Mutating a minibinder against a Bacteroidota restriction enzyme domain protein

The target is a type I restriction enzyme R protein N-terminal domain-containing protein from Bacteroidota.

Target sequence: MGNPLPVLPQLCFPSYQPPLRPEGSGWAIYDPVRQMYVALTPEEWVRQSLLHYLLGYLGYPAGLMAVERLVEVNRQPQRADVVAYSRRATPYLLVECKAPSVPIDRTVLEQAARYNAVLHARYFAVTNGLVSHIFSVEGAAPRHLGAEWPAYE

Starting minibinder: QEEFELDDEAMERLVRLLMREFKPIFPHVDIDDEELFREGLRFFRRYYRRNGIFSINALVRFFEKFLRKKLQ

The predicted pose of the binder on its target:
Amino acid sequence: MGNPLPVLPQLCFPSYQPPLRPEGSGWAIYDPVRQMYVALTPEEWVRQSLLHYLLGYLGYPAGLMAVERLVEVNRQPQRADVVAYSRRATPYLLVECKAPSVPIDRTVLEQAARYNAVLHARYFAVTNGLVSHIFSVEGAAPRHLGAEWPAYE
Amino acid sequence: QEEFELDDEAMERLVRLLMREFKPIFPHVDIDDEELFREGLRFFRRYYRRNGIFSINALVRFFEKFLRKKLQ
């Protein structure tokens, strides 16, 4: 008997049928930015659904994105989940993805802000696939945009 | 997949941006900045020639591997 098909819960991003393949006792999902299959987890489903939306609906080019990118925060290496760059070679959007079961609280929002203090993207966001918070960084303080994702410009 | 072009100036800016962001992560690596820039740019251009698309993700992985290898 083969692996049972994964349950992919409905998220706040447009639905799609991701490329999937068996991997051990679980599944792998195709990541078009990393150009490889990666282990399917609840958080990875959020990340891939977000990428589907950004690439397919909002005009982000996959070649100007990085996933699981090393950054230095407080002299410690950490990984930012998704970073998109403008065509002028500047950081444009930084996103932290969490599994749908993880609430988006102040700690998570502060972590995304700390990553963006290093990367200086025009926008930064946090999402668990059910709730999203996007911020625009212009001037001294971030401005909360609710759940409206910026189109690629 | 949507195709896009980066001119030489934008490619060089991306390589220098990533160099600046990655060097503090590997503070004990002693490498000439010009060497790191040339290796990064060479990789980025070779990747495009081989695959027909640019990939910042691939360039990020290159810097991670290159600097980690220099760490001993």

All structures and changes in binding described here come from computational prediction, with nothing measured in the lab.

The first mutant is N57Q, in the binder's third helix. N57 rests against the target's V33 and A66 and hydrogen bonds to the backbone of M65 and V67. Predicted binding is essentially unchanged, so the starting design remains the reference. The glutamine keeps the bond to V67 and reaches the target's R34, but the backbone bond to M65 goes, and the binder's R61 swings toward R34. These gains and losses may simply cancel.

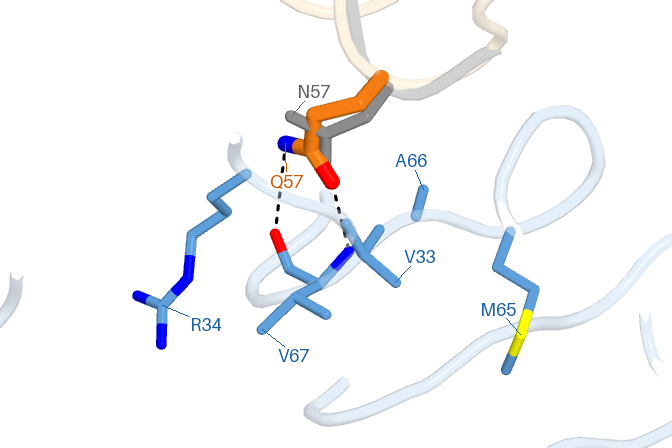
N57Q near the target's V33, R34 and M65 to V67, with the old side chain gray, the new one orange and target residues blue. In every panel, a dashed line is a polar contact in that particular model; the text counts only contacts that most of the models share.

Next, F4L is paired with R61Q. F4, in the binder's N-terminal loop, lies on the target's P61, G63 and L64. R61, in the third helix, hydrogen bonds to the backbone of the target's V67 and E68, close to the positive charge of R79. The pair is expected to help, and this mutant becomes the reference. L4 still covers G63 and L64, while Q61 hardly meets the target. Relief of repulsion from R79 could explain the gain, as could a better fit of the leucine, and the two cannot be separated here.

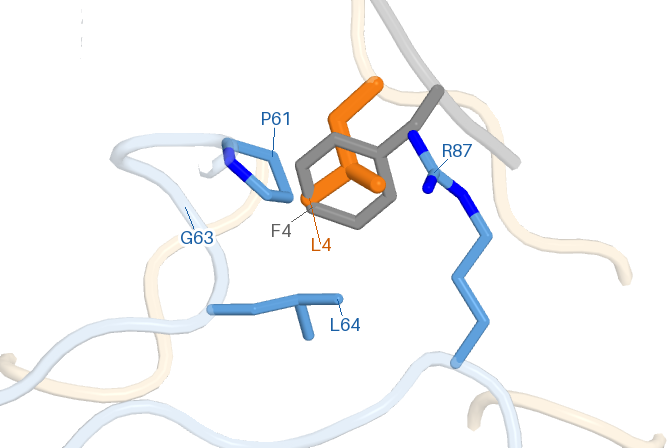
F4L beside the target's P61, G63, L64 and R87.

L18D changes a leucine in the binder's first helix that sits against the target's Y85. This mutant is predicted to bind far more weakly. The aspartate makes no lasting contact, and the binder adopts a different pose. A charge is probably too costly in this hydrophobic spot, and it may disturb the binder's own core as well.

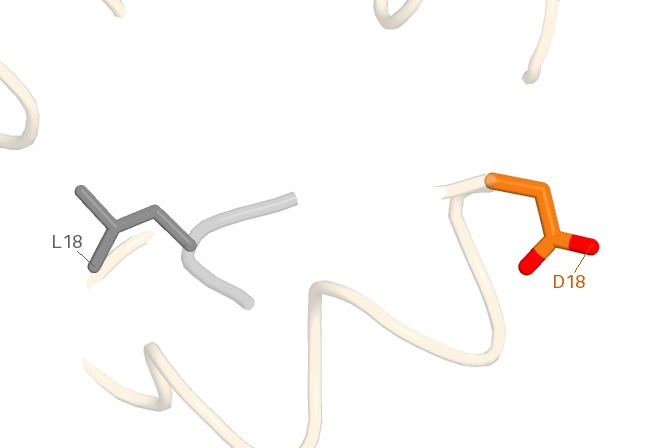
L18D, with the old binder overlaid on the new pose and no target residue near enough to draw.

L4A shortens the loop leucine that covers the target's G63 and L64. The change is expected to hurt. Alanine reaches only L64, and although the binder's E2 and E3 pick up interactions with the target's R87, its E21 loses a hydrogen bond to the target's Y85. The patch seems to need more hydrophobic surface than a methyl group offers.

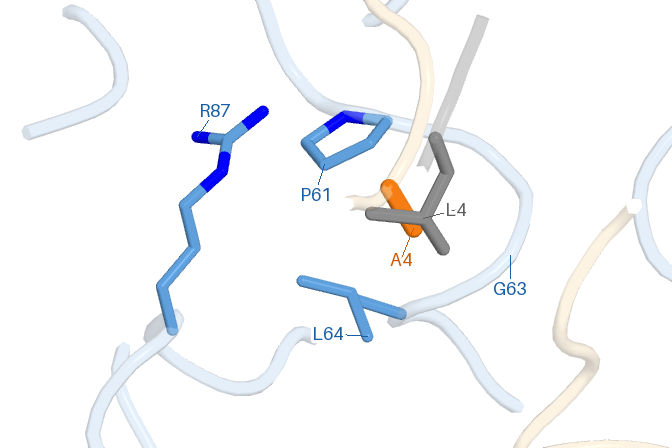
L4A with the target's P61, G63, L64 and R87.

I25V and E64D each remove one carbon. I25, in the binder's first helix, touches the target's L70 and E72, while E64, in the third, lies against L70 and forms a salt bridge with R79. Together they are predicted to weaken binding greatly. V25 still reaches L70 to E72, but D64 loses the salt bridge and only grazes L70, and the binder's F26 also comes off L70. Aspartate's shorter reach is a plausible cause, though the valine may share the blame.

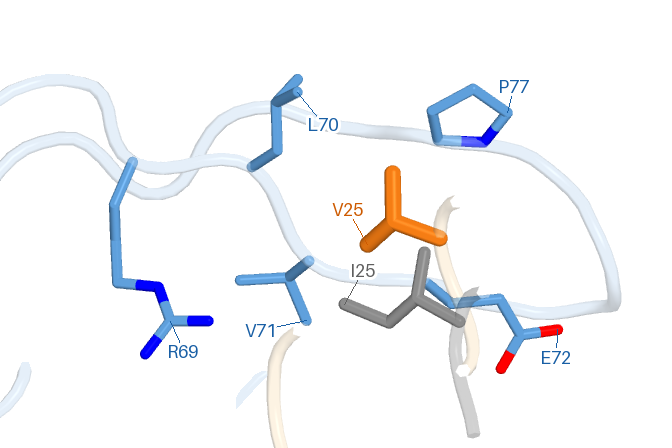
I25V among the target's R69, L70, V71, E72 and P77.

Another mutant combines L4F with E21A. L4 covers the target's G63 and L64, and E21, in the binder's first helix, lies along the target's R69, forms a salt bridge with it and hydrogen bonds to Y85. The mutant is predicted to bind much more weakly. F4 settles on P61 and L64, while A21 makes neither polar interaction and scarcely reaches R69. Since the starting design already accommodated phenylalanine at position 4, the missing glutamate is the likelier cause.

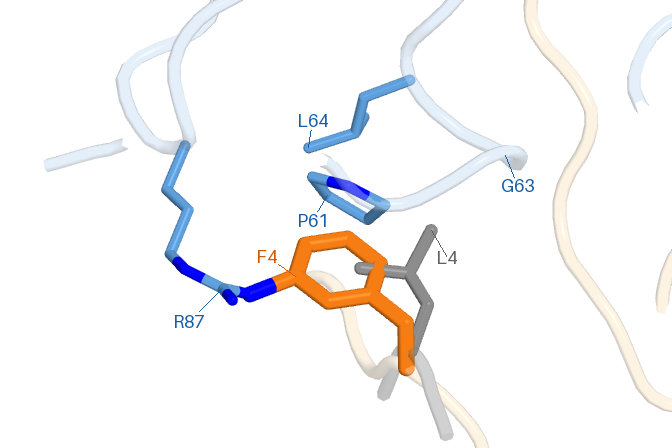
L4F next to the target's P61, G63, L64 and R87.

F22L replaces a ring in the binder's first helix that leans on the target's R69 and L70. It is expected to make little difference, and the reference stands. Leucine only brushes those residues, but the binder's I25 gains contact with the target's V71 and its E64 bonds to the backbone of L70. The neighbors appear able to make up for the ring.

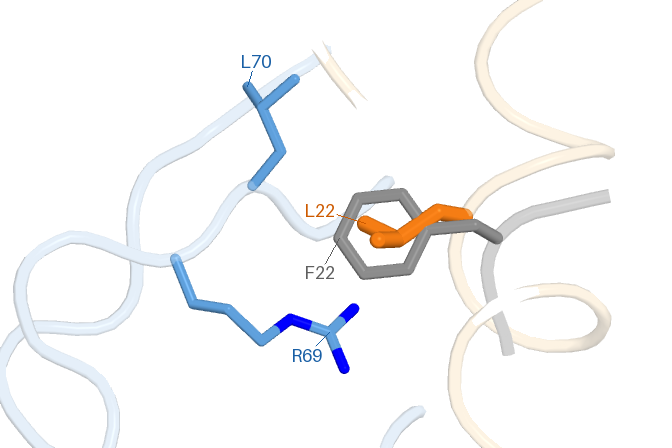
F22L facing the target's R69 and L70.

E21L, on its own, puts a hydrophobic side chain in place of the glutamate that engages the target's R69 and Y85. It is expected to hurt badly. No reliable pose emerges, so there are no new contacts to interpret. Leucine can supply neither a negative charge nor a hydrogen bond acceptor, which suggests that these help to hold the binder in place.

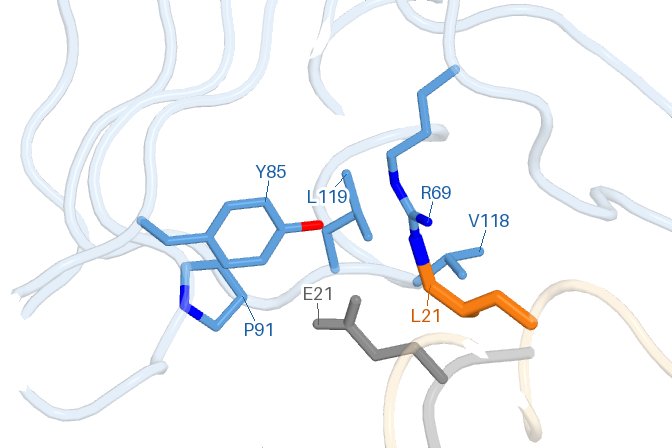
E21L with the target's R69, Y85, P91, V118 and L119.

F22L returns together with N57D. The binder's F22 touches the target's R69 and L70, and its N57 sits on V33 and A66 while bonding to the backbone of M65 and V67. The mutant is predicted to bind about as well as the reference and is not kept. L22 behaves as before, and D57 preserves the asparagine's contacts while adding the target's R34. Aspartate is nearly the same shape as asparagine, and the nearby arginine may make its charge acceptable.

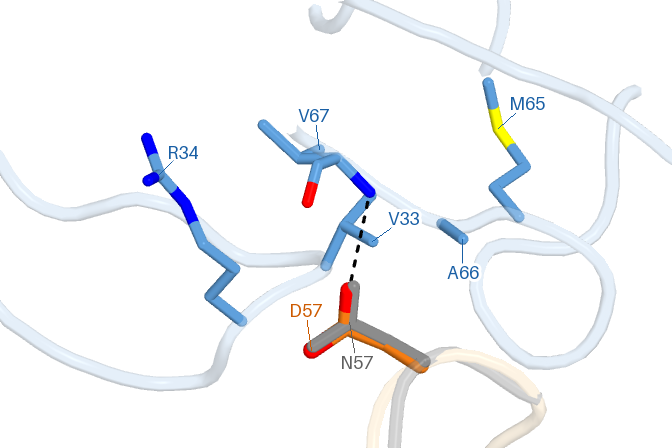
N57D alongside the target's V33, R34, M65, A66 and V67.

L14H changes a residue of the binder's first helix that touches the target's L64 and A89. This mutant is predicted to bind more tightly and becomes the reference, so F4L, R61Q and L14H all go forward. Histidine keeps both contacts and extends to the target's R87. A flat, polar ring may suit a site where hydrophobic side chains border an arginine-bearing loop.

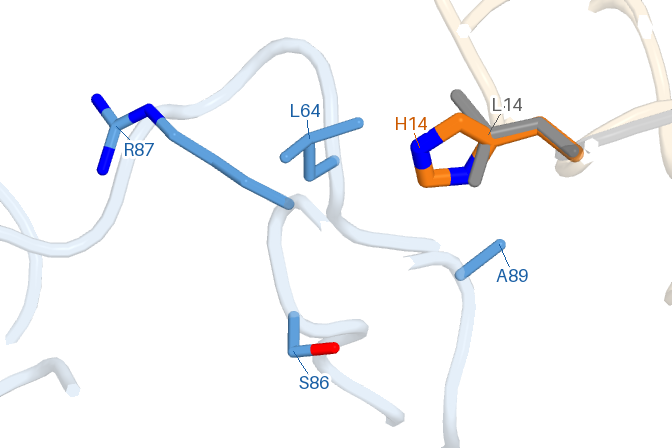
L14H near the target's L64, S86, R87 and A89.

A10E and I25K introduce charges into the binder's first helix. A10 has no consistent contact with the target, whereas I25 now lies across the target's L70, V71 and E72. The combination is expected to hurt. E10 forms a salt bridge with the target's R87, but K25 retains only V71 and brings its positive charge near R69, and the binder's F26 leaves L70. Repulsion and lost packing probably outweigh the new ion pair.

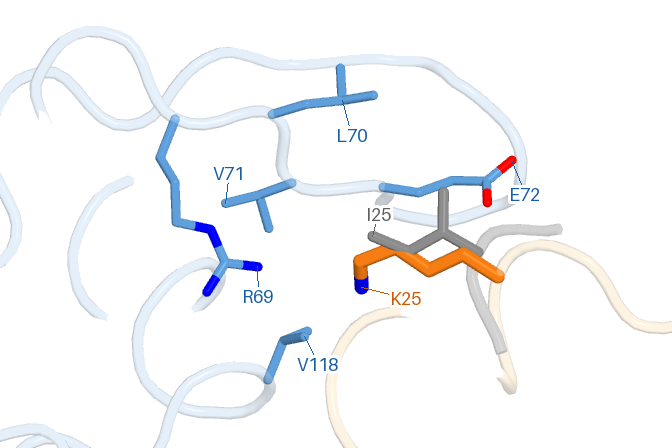
I25K with the target's R69 to E72 and V118.

I25K is then combined with N57Q, changing both the isoleucine on the target's L70 to E72 and the asparagine on its V33 and M65 to V67. The mutant is predicted to bind far more weakly. Q57 keeps the asparagine's contacts and adds R34, but K25 finds no stable partner, and the binder's F22 and F26 both lose the target's L70. N57Q was neutral in the starting design, so suspicion falls on the lysine.

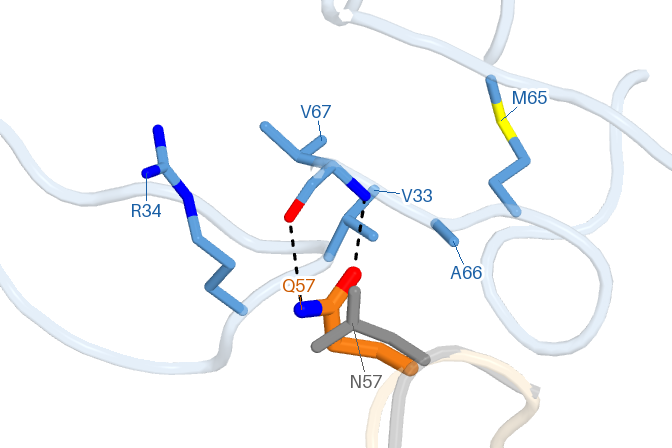
N57Q by the target's V33, R34, M65, A66 and V67.

E3V accompanies I25K in the next mutant. E3, in the binder's N-terminal loop, has no regular partner on the target, while I25 covers the target's L70 to E72. A large loss of binding is predicted. V3 also stays clear of the target, and K25 again touches V71 with its charge near R69, against which the binder's E21 no longer packs. Lysine is the common factor in these losses, although it is never tested alone. The milder loss with A10E could reflect partial compensation by that salt bridge.

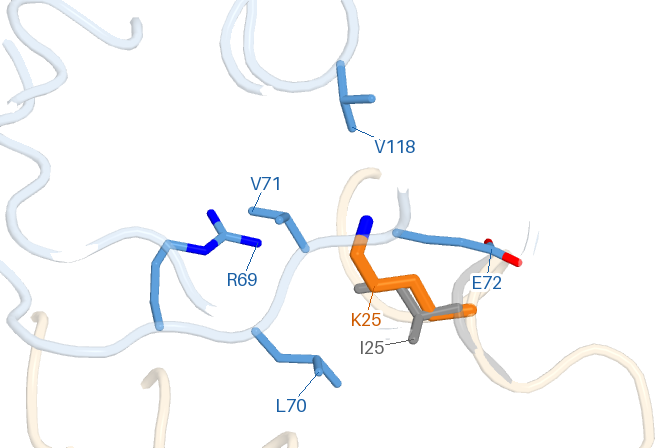
I25K beside the target's R69, L70, V71, E72 and V118.

I56Y enlarges a residue in the binder's third helix that nestles against the target's G63, L64 and Y85 and makes a backbone hydrogen bond with G63. The mutant is predicted to bind more weakly. Tyrosine keeps that bond and the contacts with L64 and Y85, but no longer packs against G63, and the binder's L17 slips off the target's P91. The ring may be too bulky for the two surfaces to close as before.

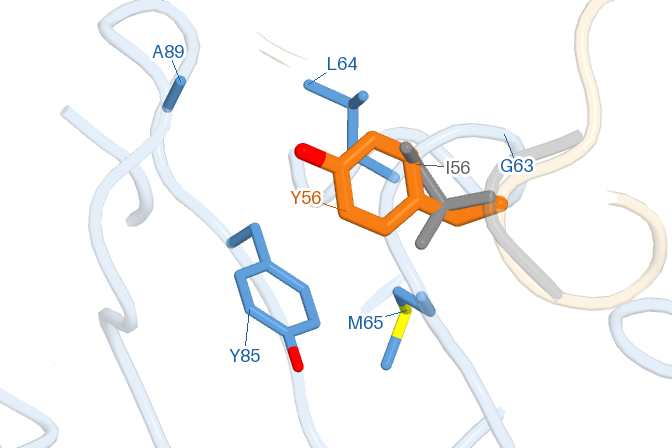
I56Y among the target's G63, L64, M65, Y85 and A89.

E21L is next paired with N57Q. The binder's E21 holds the target's R69 and Y85, and its N57 lies along V33 and M65 to V67. These mutations are expected to hurt severely. Q57 retains the existing contacts and adds R34, and L21 lies against the target's R69 and L119, without the salt bridge or hydrogen bond. As E21L was also damaging alone, the new hydrophobic contact seems a poor substitute for them.

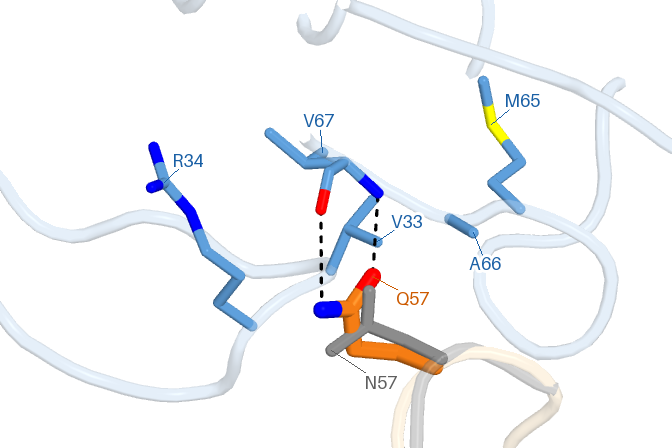
N57Q with the target's V33, R34 and M65 to V67.

H14T and N57W alter the binder's first and third helices together. H14 touches the target's L64, R87 and A89, and N57 meets V33, A66 and the backbone of M65 and V67. Binding is predicted to be much weaker. Threonine reaches only A89. Tryptophan lies against R34, A66 and V67 but gives up the hydrogen bond to V67, and the binder's E21 loses its bond to the target's Y85. Too little side chain at one site, too much at the other, or both could be responsible.

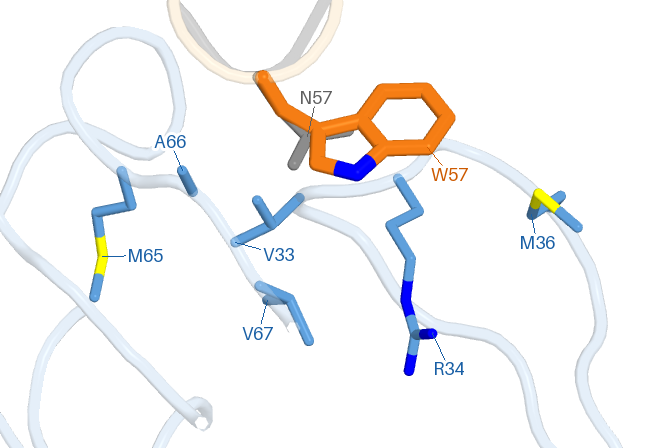
N57W near the target's V33, R34, M36 and M65 to V67.

S55Y changes a serine in the loop before the binder's third helix, where it just skims the target's V33 and G63. This mutant is predicted to bind much more weakly. The tyrosine meets V33 and Q35 and bonds to the backbone of V33 and R34, but the binder's Y47 loses its hydrogen bond to Q35, its N57 leaves V33 and its L17 leaves P91. The ring seems to win contacts by displacing established ones. Serine may also cap the start of the helix, a job tyrosine does poorly.

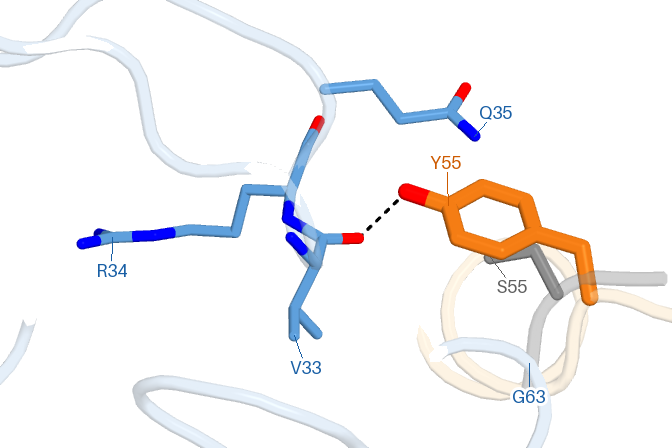
S55Y facing the target's V33, R34, Q35 and G63.

L17Y replaces a leucine in the binder's first helix that rests on the target's Y85, A89 and P91. The effect is expected to be roughly neutral, and the reference is retained. Tyrosine trades Y85 for T90, and the binder's R13 gains contacts with the target's R87 and A89, while its E21 packs less against R69. There appears to be room for a ring here, with no net benefit.

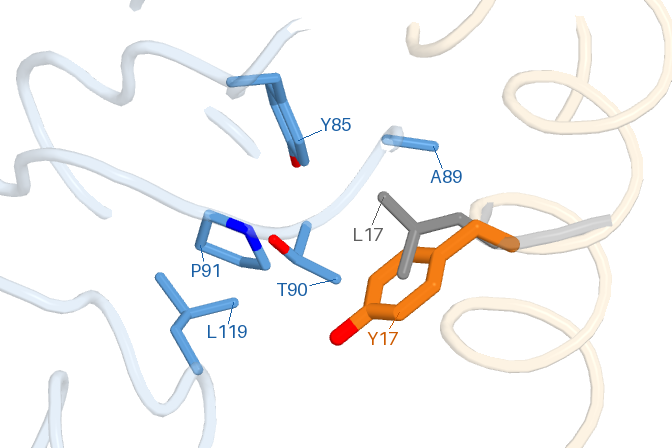
L17Y alongside the target's Y85, A89, T90, P91 and L119.

E21F puts an aromatic ring in place of the binder glutamate that pairs with the target's R69 and bonds to Y85. It is expected to hurt greatly. Phenylalanine touches R69, P91 and L119, but both polar interactions are gone and the binder's F22 loses R69. As with leucine, added hydrophobic surface apparently cannot stand in for the carboxylate.

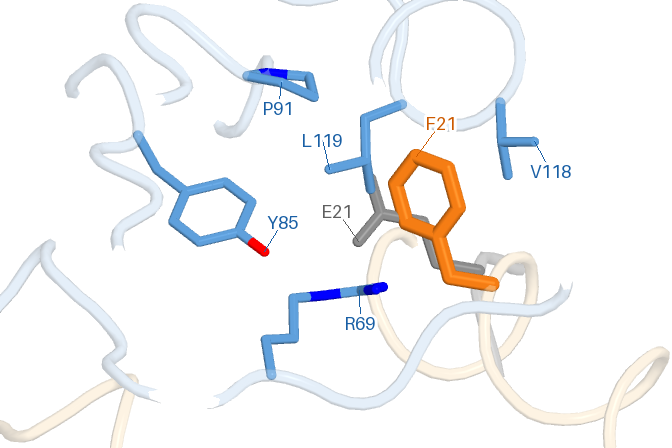
E21F among the target's R69, Y85, P91, V118 and L119.

The best design overall carries F4L, R61Q and L14H. It is predicted to bind far more tightly than the starting design, and its interface is modelled with confidence.

Best design: QEELELDDEAMERHVRLLMREFKPIFPHVDIDDEELFREGLRFFRRYYRRNGIFSINALVQFFEKFLRKKLQ

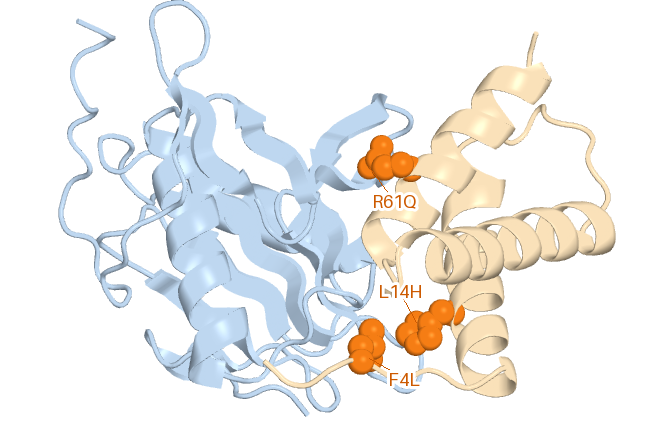
The whole final complex, with the target pale blue, the binder pale orange and the side chains that differ from the start as orange spheres.

The predictions favor a binder that covers this target's hydrophobic patches while complementing the arginines beside them. The clearest requirement is glutamate at binder position 21, facing the target's R69 and Y85, since every mutant lacking it fares far worse. Around the target's L64 and Y85, the favored binder residues are leucine at 4, leucine at 18 and isoleucine at 56, with histidine at 14 reaching toward R87. Near the target's L70 and R79, isoleucine at 25 and glutamate at 64 are best kept, though the evidence comes only from double mutants. Glutamine at 61, where arginine sat close to the target's R79, is favored in combination with leucine at 4.

There is some freedom elsewhere on the binder. Position 17 accepts leucine or tyrosine, 22 accepts phenylalanine or leucine, and 57 accepts asparagine, aspartate or glutamine, all of which bond to the backbone of the target's V67. The predictions argue against alanine at 4, aspartate at 18, lysine at 25 near the target's R69, and tyrosine at 55 or 56. Tryptophan at 57 and threonine at 14 are disfavored at least as a pair. On this surface, new contacts seldom pay when they cost an existing salt bridge or disturb the packing around them.